Engineer: The target is a DUF6966 domain-containing protein from Chryseobacterium, and the binder is an antibody Fv, numbered sequentially along each chain.

Target sequence: MTIKDYCLQISKLLEKADYEKSKVFIQLGNLYVTHKEEALSIIKKMYGGMGSFNDLVLYKDGKVDIEANEKLSVLREDLYKAVLSEIIKLRC

Starting design: VH: QVQLQQPGAELVRPGASVKLSCKASGYDFDLFLINWFKQRPDQGLEWIGRILPFVDYIHYNQKFKDKAILTVDRSSSTAYMQLSSLTSEDSAVYYCTRSPFIGVILGASDYWGQGTSVTVSS VL: DVVMTQTPLSLPVSLGDQASISCRSSQTLLLGDGNNYLHWYLQKPGQSPKLLIYKASNRDSGVPDRFSGSGSGTDFTLKISRVEAEDLGVYFCSQGAGTPLTFGGGTKLEIK

Computed backbone of the complex, before any changes:
């Protein structure tokens, strides 16, 4: 799974939940192809701080969507690991 | 209607600091890069850096990393650039600009502020 | 840094003439998505720059079709098919392929 693939899967999941900024992940995936280091830096910043991507909770019909949040949790963790791995490769 | 509002002029003393503002309106401030440029008549345009407000991501031109500090206030849709230790070389027009993050990233500035003329004079 | 070289520095024209401005980069601006990250701006006297062309050949919204951009890699051209008085000013190319973002030195389009 490439970083672009993770971003696409996350974008589809967020769009289905009507998350306003789901298109950001499509663009981060595209940015990774042309401006790899900048894309990695931006994605990594999304996991920091209060109200970050890492804190995002998805809802369906006003209730927490358990299945969507389980999928998001796996994708979010795997993307972070992939980002850290790619950053290490660029330093070597 | 997209607008980037900058003050027209700042007169400052050598050695002082100045904080330039750029108030954005008419678009989703979080999702567009704000770039800052310096223009002097004899030296053209220089890129200072950019900031992506929704994650507070900042990228500086190394030439300016000890001169400029970029920040945002997302609640007021305002970007700031602080310039420190001012000298006559810092006298210029400074622009803030918007770059689309979606579709066109990293160098196409589709909207420009009117610029702030900074004059460093004793 | 990517060095951007514009020619000519000054381009005197008569109204209605065709104008052609060259921009060359020290590194390729063609990236992995197949796009050239080369942009053109016009700065009229007393105004801020305004985007004309993005990614080498795409006109920004509201830009007349007498403006066209072409080129790939390191060699780019802006053409104005029939110069009008509102087209006068300084034209800049810039690159968005690498950091720092860099600009050409400008081409002043002026009346003969």
């Amino acid at each position: 799974m490439t970083i672009k693939d993770y971003c696409l899967q996350i974008s589809k999941l967020l769009e289905k939940a009507d998350y306003e900024k789901s298109k950001v992940f499509i663009q981060l995936g595209n940015l990774y192809v042309t401006h790899k280091e900048e894309a990695l830096s931006i994605i990594k910043k999304m996991y920091g701080g209060m109200g970050s991507f890492n804190d995002l909770v998805l809802y369906k019909d006003g209730k927490v969507d358990i299945e969507a949040n389980e999928k998001l949790s796996v994708l979010r963790e795997d993307l972070y690991k992939a980002v850290l791995s790619e950053i290490i490769k660029l330093r070597c | 209607q997209v607008q980037l509002q900058q003050p027209g002029a700042e007169l400052v003393r050598p050695g002082a600091s100045v904080k330039l503002s750029c108030k954005a309106s008419g678009y989703d401030f979080d999702l567009f890069l704000i770039n800052w440029f310096k223009q002097r008549p004899d030296q053209g345009l220089e890129w200072i850096g950019r900031i992506l407000p929704f994650v507070d991501y900042i990228h500086y031109n190394q030439k300016f990393k000890d001169k400029a500090i970029l920040t945002v206030d997302r609640s007021s849709s305002t970007a700031y650039m602080q310039l420190s230790s001012l000298t006559s070389e810092d006298s210029a027009v400074y622009y803030c600009t918007r770059s689309p993050f979606i579709g066109v990233i990293l160098g196409a500035s589709d909207y420009w502020g009117q610029g702030t003329s900074v004059t460093v004079s004793s | 840094d990517v060095v951007m070289t514009q020619t000519p520095l000054s381009l005197p024209v008569s109204l209605g003439d065709q104008a052609s401005i060259s921009c060359r980069s020290s590194q390729t601006l063609l990236l992995g998505d197949g796009n050239n990250y080369l942009h053109w701006y016009l700065q009229k006297p007393g105004q801020s720059p305004k985007l004309l062309i993005y990614k080498a050949s795409n006109r920004d919204s509201g830009v007349p079709d007498r403006f066209s951009g072409s080129g790939s890699g390191t060699d780019f051209t802006l053409k104005i098919s029939r110069v009008e008085a509102e087209d006068l000013g300084v034209y800049f190319c810039s690159q968005g392929a690498g950091t720092p973002l860099t600009f050409g030195g400008g081409t002043k389009l002026e009346i003969k």

How does the binder sit?

Analyst: Every structure and binding outcome here is a computed prediction, with no laboratory measurement behind it. The binder lies across a mostly helical face. In CDR-H1, heavy Asp30 forms a salt bridge with target Lys21. CDR-H2 covers target Val24, Ile42 and Met46, while heavy Arg50 and heavy Tyr57 engage target Glu38. CDR-H3 rests against target Gln27, Leu28 and Leu31, and the light chain meets target Thr34 and His35.

Engineer: The first round combines heavy Leu31Lys and heavy Phe101Ile. What happens?

Analyst: It ranks worse, so the starting design remains the incumbent, the best so far. The lysine keeps leucine's contact with target Lys21 and adds a hydrogen bond to the backbone of target Glu20. The isoleucine only grazes the helix where phenylalanine lay against target Gln27 and Leu28. Lost packing may be the cost, but the substitutions are not separated.

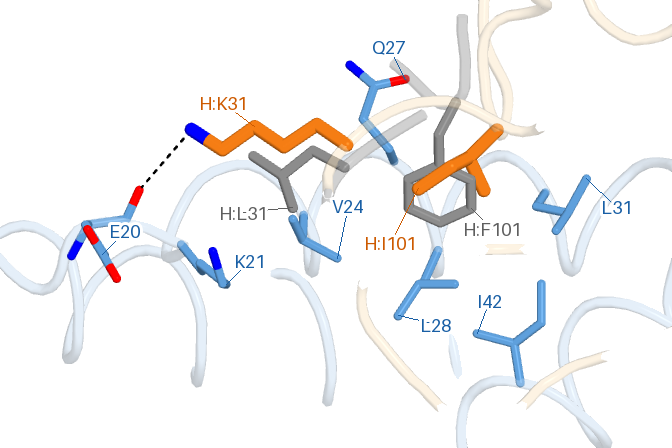
Heavy Leu31Lys and Phe101Ile near target Glu20, Lys21, Gln27 and Leu28, with old side chains gray, new ones orange and target residues blue. Here and below, any dashes link polar atoms that lie close in one sampled model; the discussion ignores those that don't recur across predictions.

Engineer: What about heavy Gly103His with light Gly32Arg?

Analyst: Both together are predicted to be tolerated, without displacing the incumbent. Heavy position 103 goes from no stable contact to brushing target Gln27, and light position 32 extends a faint contact with target Val33 to Thr34. Neither larger side chain finds much to hold.

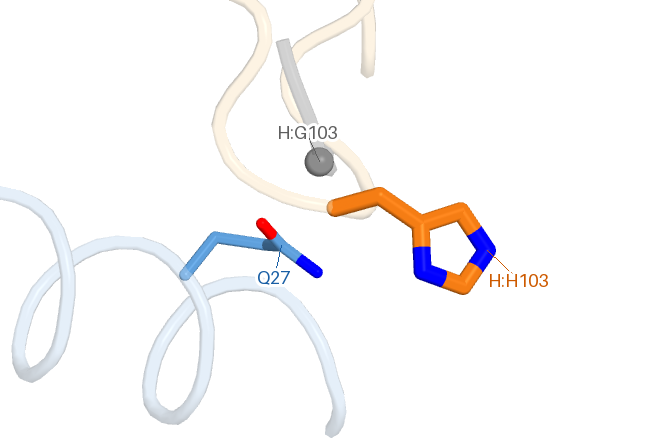
Heavy Gly103His beside target Gln27.

Engineer: And heavy Tyr57His, in CDR-H2?

Analyst: It ranks about level and is not kept. Tyrosine hydrogen-bonds to target Glu38, whereas histidine bonds to target Ser41 and still lies against target Ile42. Heavy His59 picks up the bond to target Glu38, which may compensate.

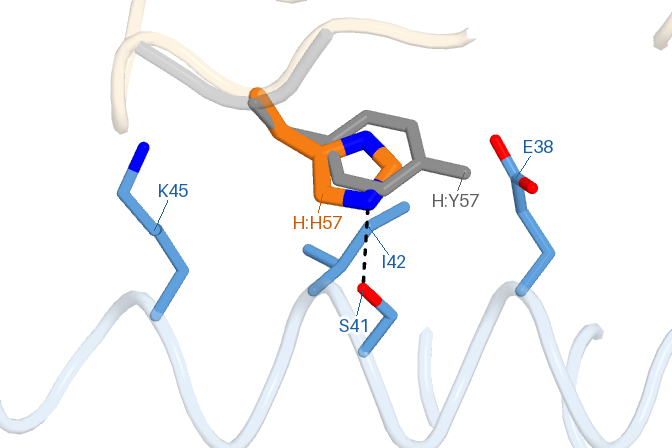
Heavy Tyr57His with target Glu38, Ser41 and Ile42.

Engineer: How does heavy Ile102Thr fare in CDR-H3?

Analyst: Predicted binding is essentially unchanged, and isoleucine stays. The smaller, polar threonine loosens the contact with target Gln27, suggesting that this particular packing contributes little.

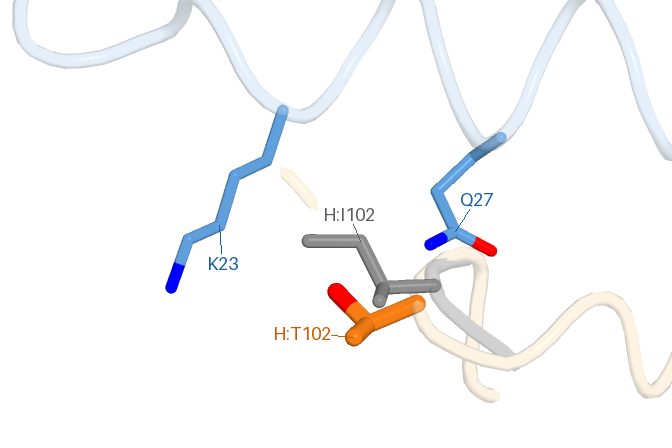
Heavy Ile102Thr near target Lys23 and Gln27.

Engineer: Next is heavy Ile102Leu with light Asp33Tyr.

Analyst: That pair comes out behind in the prediction. The original residues contact target Gln27 and Thr34 respectively, but the variant cannot be placed reliably, so its contacts offer no explanation.

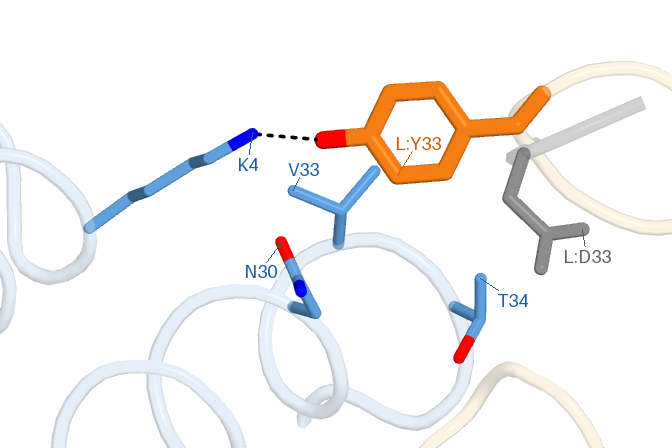
Light Asp33Tyr with target Asn30, Val33 and Thr34.

Engineer: What do heavy Leu33Phe and heavy Phe101Asp do?

Analyst: They rank better and form the new incumbent. In CDR-H1, leucine had no lasting contact, while the larger phenylalanine reaches target Ile42. The aspartate retains target Gln27 but gives up target Leu28. New hydrophobic contact may outweigh that loss, though neither substitution can be credited alone.

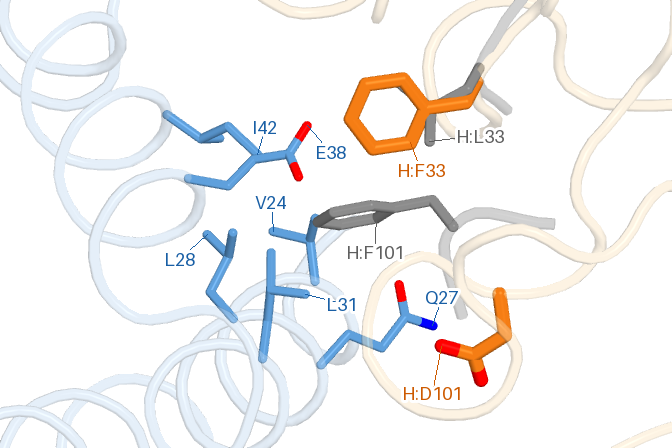
Heavy Leu33Phe and Phe101Asp with target Gln27, Leu28 and Ile42.

Engineer: Then come heavy Tyr57Leu, Asp101Glu and Gly103Arg.

Analyst: This variant ranks far worse and is dropped. In the incumbent, the tyrosine spans target Glu38, Ser41, Ile42 and Lys45, and the other two residues sit by target Gln27. The variant's placement is too uncertain to show what replaces those contacts.

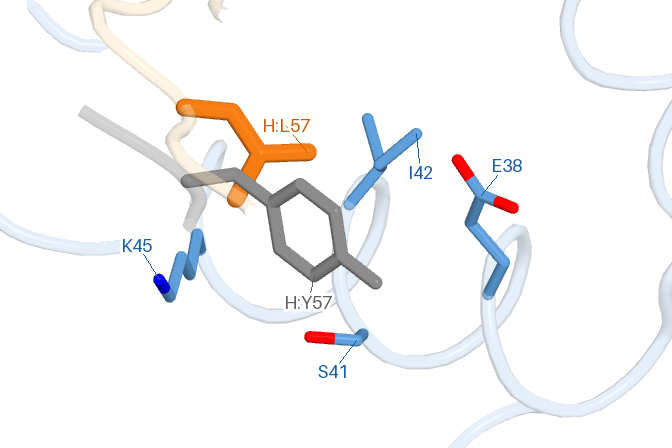
Heavy Tyr57Leu near target Glu38, Ser41, Ile42 and Lys45.

Engineer: What about light Leu31Gly and Asp33Gly, in CDR-L1?

Analyst: Predicted binding is much weaker. Both original side chains rest against target Thr34, and the glycines leave only a trace of that contact. Light Tyr37 also loses target Thr34, and heavy Leu106 loses target Leu31 and His35. Removing the side chains probably loosens this whole edge of the interface.

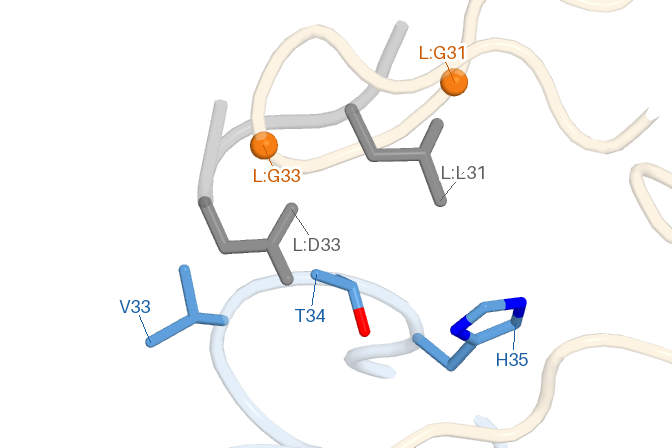
Light Leu31Gly and Asp33Gly with target Val33, Thr34 and His35.

Engineer: And heavy Tyr57Leu with heavy Asp101Asn and light Asp33Leu?

Analyst: The combination falls far behind in the prediction. The replaced residues engage target Glu38, Gln27 and Thr34 respectively, and no dependable arrangement emerges for their successors. Both rounds containing heavy Tyr57Leu fare badly, and leucine lacks the hydrogen-bonding group that tyrosine and histidine offer, but it never appears alone.

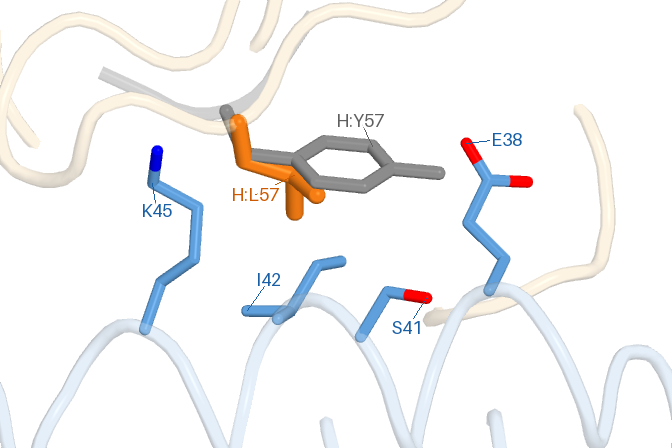
Heavy Tyr57Leu overlaid on the earlier design's pose, with target Glu38, Ser41 and Ile42.

Engineer: How about light Leu31Ile by itself?

Analyst: It is predicted to be severely damaging, so leucine stays. Either isomer contacts target Thr34, and heavy Leu31 even gains contact with target Val24. Branching nearer the backbone might suit the loop poorly, but the contacts do not explain the drop.

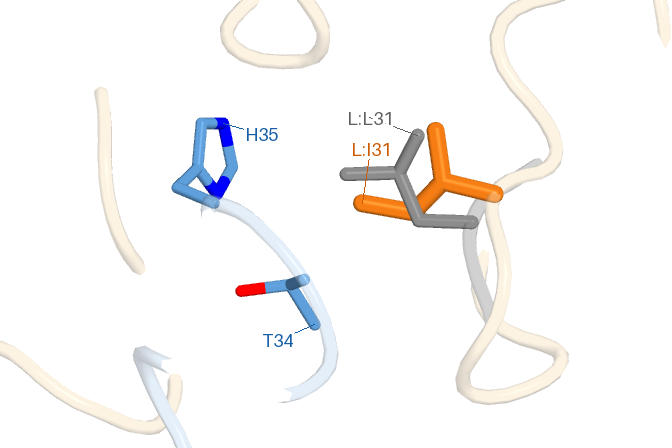
Light Leu31Ile beside target Thr34 and His35.

Engineer: And heavy Phe54Ile, in CDR-H2?

Analyst: The ranking hardly moves, and the incumbent stands. Isoleucine keeps contact with target Lys21 but loses target Met46. Heavy Asp30 and heavy Leu31 gain packing against target Lys21 and Val24 respectively, perhaps making up the difference.

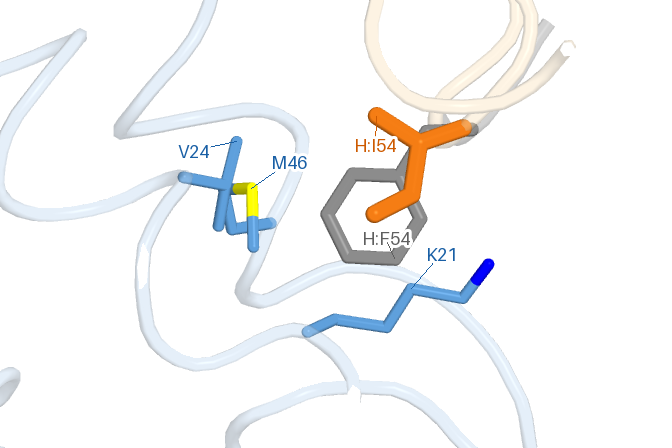
Heavy Phe54Ile with target Lys21, Val24 and Met46.

Engineer: This round has heavy Asp56Pro, heavy His59Leu and light Ala97Ile.

Analyst: It ranks far worse. The two heavy positions only skim target Lys45 and Glu38, before and after, but light position 97 in CDR-L3 loses a backbone hydrogen bond to target His35. Heavy Leu52 also leaves target Ile42, and heavy Tyr57 loses its bond to target Glu38. Proline may distort CDR-H2, although any of the three could contribute.

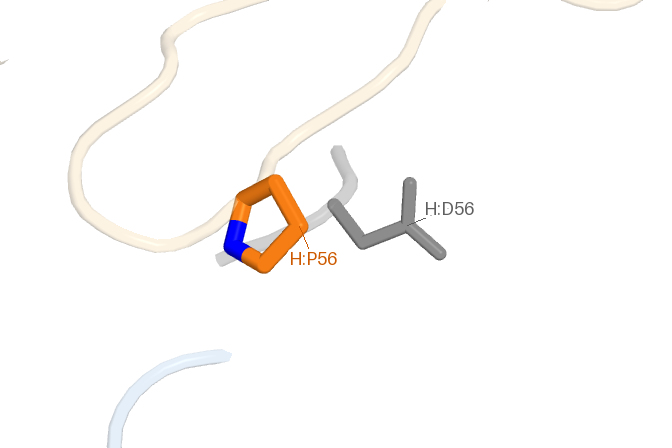
Heavy Asp56Pro, with no target residue near enough to draw.

Engineer: What follows from heavy Asp30Lys and Val104Ser?

Analyst: Predicted binding is stronger, and both are carried forward. Reversing the charge switches the salt bridge from target Lys21 to target Glu20, and heavy Leu31 shifts its packing the same way. Serine, like valine, merely brushes target Asn30. The new charge pairing is a plausible cause, but it is not isolated.

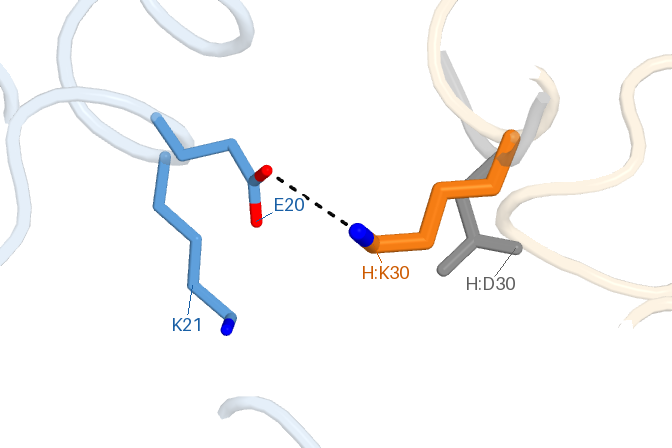
Heavy Asp30Lys with target Glu20 and Lys21.

Engineer: And heavy Ile105Asp, in CDR-H3?

Analyst: It comes out ahead in the prediction and joins the incumbent. Neither residue holds a steady contact with the target, so the interface gives no direct explanation. Aspartate might suit the loop's shape or solvent exposure better.

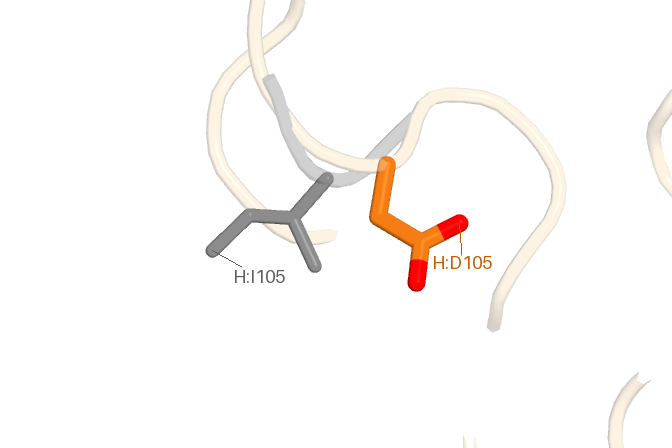
Heavy Ile105Asp, with no target residue within drawing range.

Engineer: What about heavy Phe54Glu, Asp101Phe and Ile102Leu?

Analyst: Together they are predicted to be very damaging and are not kept. The restored phenylalanine adds target Val24 and Leu28 to its position's contacts, leucine stays against target Gln27, and the CDR-H3 backbone gains hydrogen bonds to that glutamine. However, glutamate trades the ring's contact with target Glu20, Lys21, Val24 and Met46 for a salt bridge to target Lys21. Heavy Lys30 and heavy Leu31 both lose target Glu20.

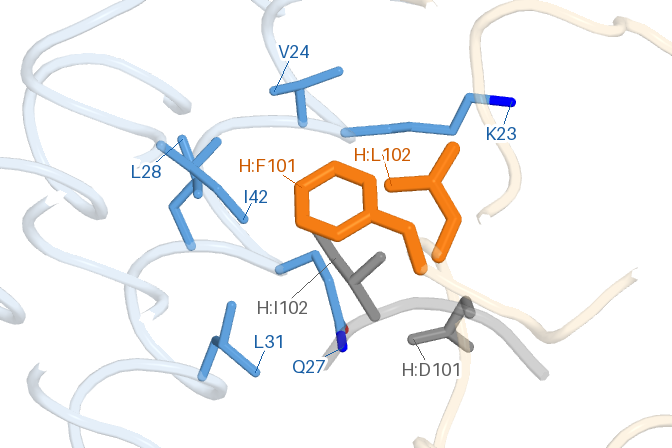
Heavy Asp101Phe and Ile102Leu near target Val24, Gln27 and Leu28.

Engineer: And heavy Phe54Tyr with the same heavy Asp101Phe and Ile102Leu?

Analyst: This ranks better and becomes the incumbent. Tyrosine keeps a ring against target Val24 and Met46 while hydrogen-bonding to target Lys21. CDR-H3 makes the same gains as in the previous round, and heavy Leu102 also reaches target Val24, though heavy Phe33 loses target Ile42. Only heavy position 54 distinguishes these two variants, so tyrosine is clearly preferred to glutamate, probably because a negative charge sits poorly on a hydrophobic patch near target Glu20.

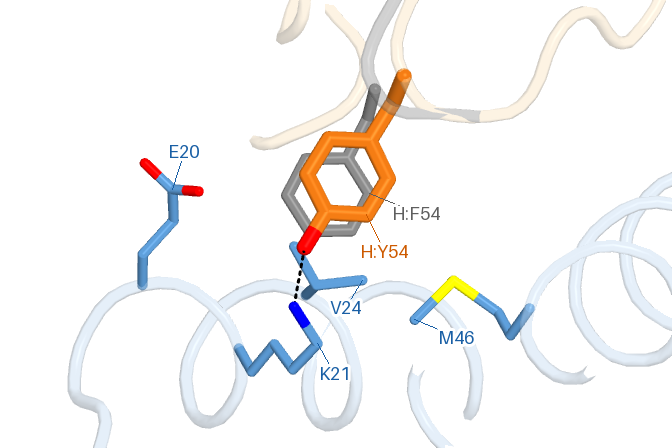
Heavy Phe54Tyr with target Glu20, Lys21, Val24 and Met46.

Engineer: How do heavy Lys30Tyr and Tyr54Thr fare?

Analyst: They land far behind in the prediction. Neither new residue keeps a stable contact. The salt bridge to target Glu20, the hydrogen bond to target Lys21 and the ring's cover of target Val24 and Met46 all vanish, and heavy Leu31 leaves target Glu20. Each substitution's share is unknown.

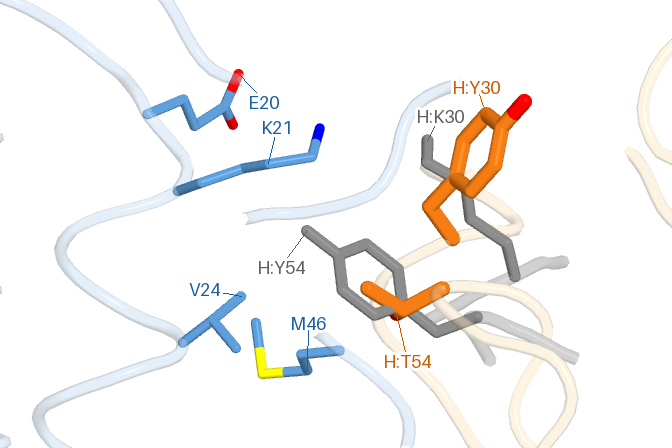
Heavy Lys30Tyr and Tyr54Thr near target Glu20, Lys21, Val24 and Met46.

Engineer: What does heavy Phe101Val do?

Analyst: Predicted binding is far weaker, so phenylalanine stays. Valine still touches target Gln27 but misses target Val24 and Leu28. The backbone hydrogen bonds from heavy positions 101 and 103 to target Gln27 disappear, and heavy Leu102 loses target Val24. The ring appears to brace this version of the loop, although an earlier incumbent managed with aspartate.

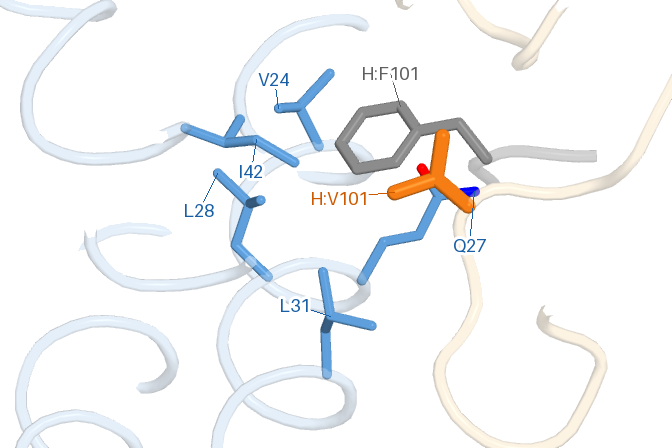
Heavy Phe101Val with target Val24, Gln27 and Leu28.

Engineer: Which design is best overall?

Analyst: The one carrying heavy Asp30Lys, Leu33Phe, Phe54Tyr, Ile102Leu, Val104Ser and Ile105Asp, with heavy Phe101 restored and the light chain unchanged. It ranks far better than the start, and its interface is predicted with confidence.

Its sequence: VH: QVQLQQPGAELVRPGASVKLSCKASGYDFKLFFINWFKQRPDQGLEWIGRILPYVDYIHYNQKFKDKAILTVDRSSSTAYMQLSSLTSEDSAVYYCTRSPFLGSDLGASDYWGQGTSVTVSS VL: DVVMTQTPLSLPVSLGDQASISCRSSQTLLLGDGNNYLHWYLQKPGQSPKLLIYKASNRDSGVPDRFSGSGSGTDFTLKISRVEAEDLGVYFCSQGAGTPLTFGGGTKLEIK

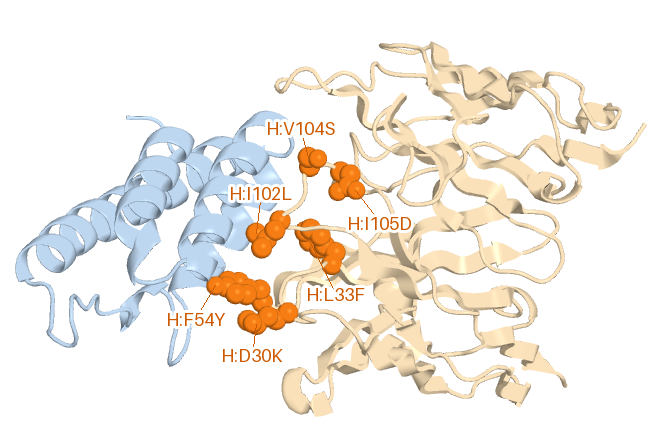
The whole final complex, with the target pale blue, the binder pale orange and side chains that differ from the start as orange spheres.

Engineer: What does this target want from a binder?

Analyst: The predictions favor aromatic cover around target Val24: heavy Tyr54 toward target Met46 and Lys21, and heavy Phe101 toward target Leu28, with the CDR-H3 backbone bonding to target Gln27. Isoleucine is tolerated at heavy position 54 in an earlier design. Heavy position 57 appears to suit a ring that can hydrogen-bond, while heavy Arg50 pairs with target Glu38. Lysine at heavy position 30, facing target Glu20, is favored in company with heavy Ser104, and aspartate is preferred to isoleucine at heavy position 105. Around target Thr34 and His35, the predictions favor keeping the light chain's contacts, especially light Leu31.

They disfavor glutamate at heavy position 54, valine in place of heavy Phe101 and isoleucine at light position 31. On the evidence of combined substitutions, they also argue against leucine at heavy position 57 and against stripping CDR-L1 contacts down to glycine. On this surface, a new salt bridge is not expected to repay the loss of broad packing.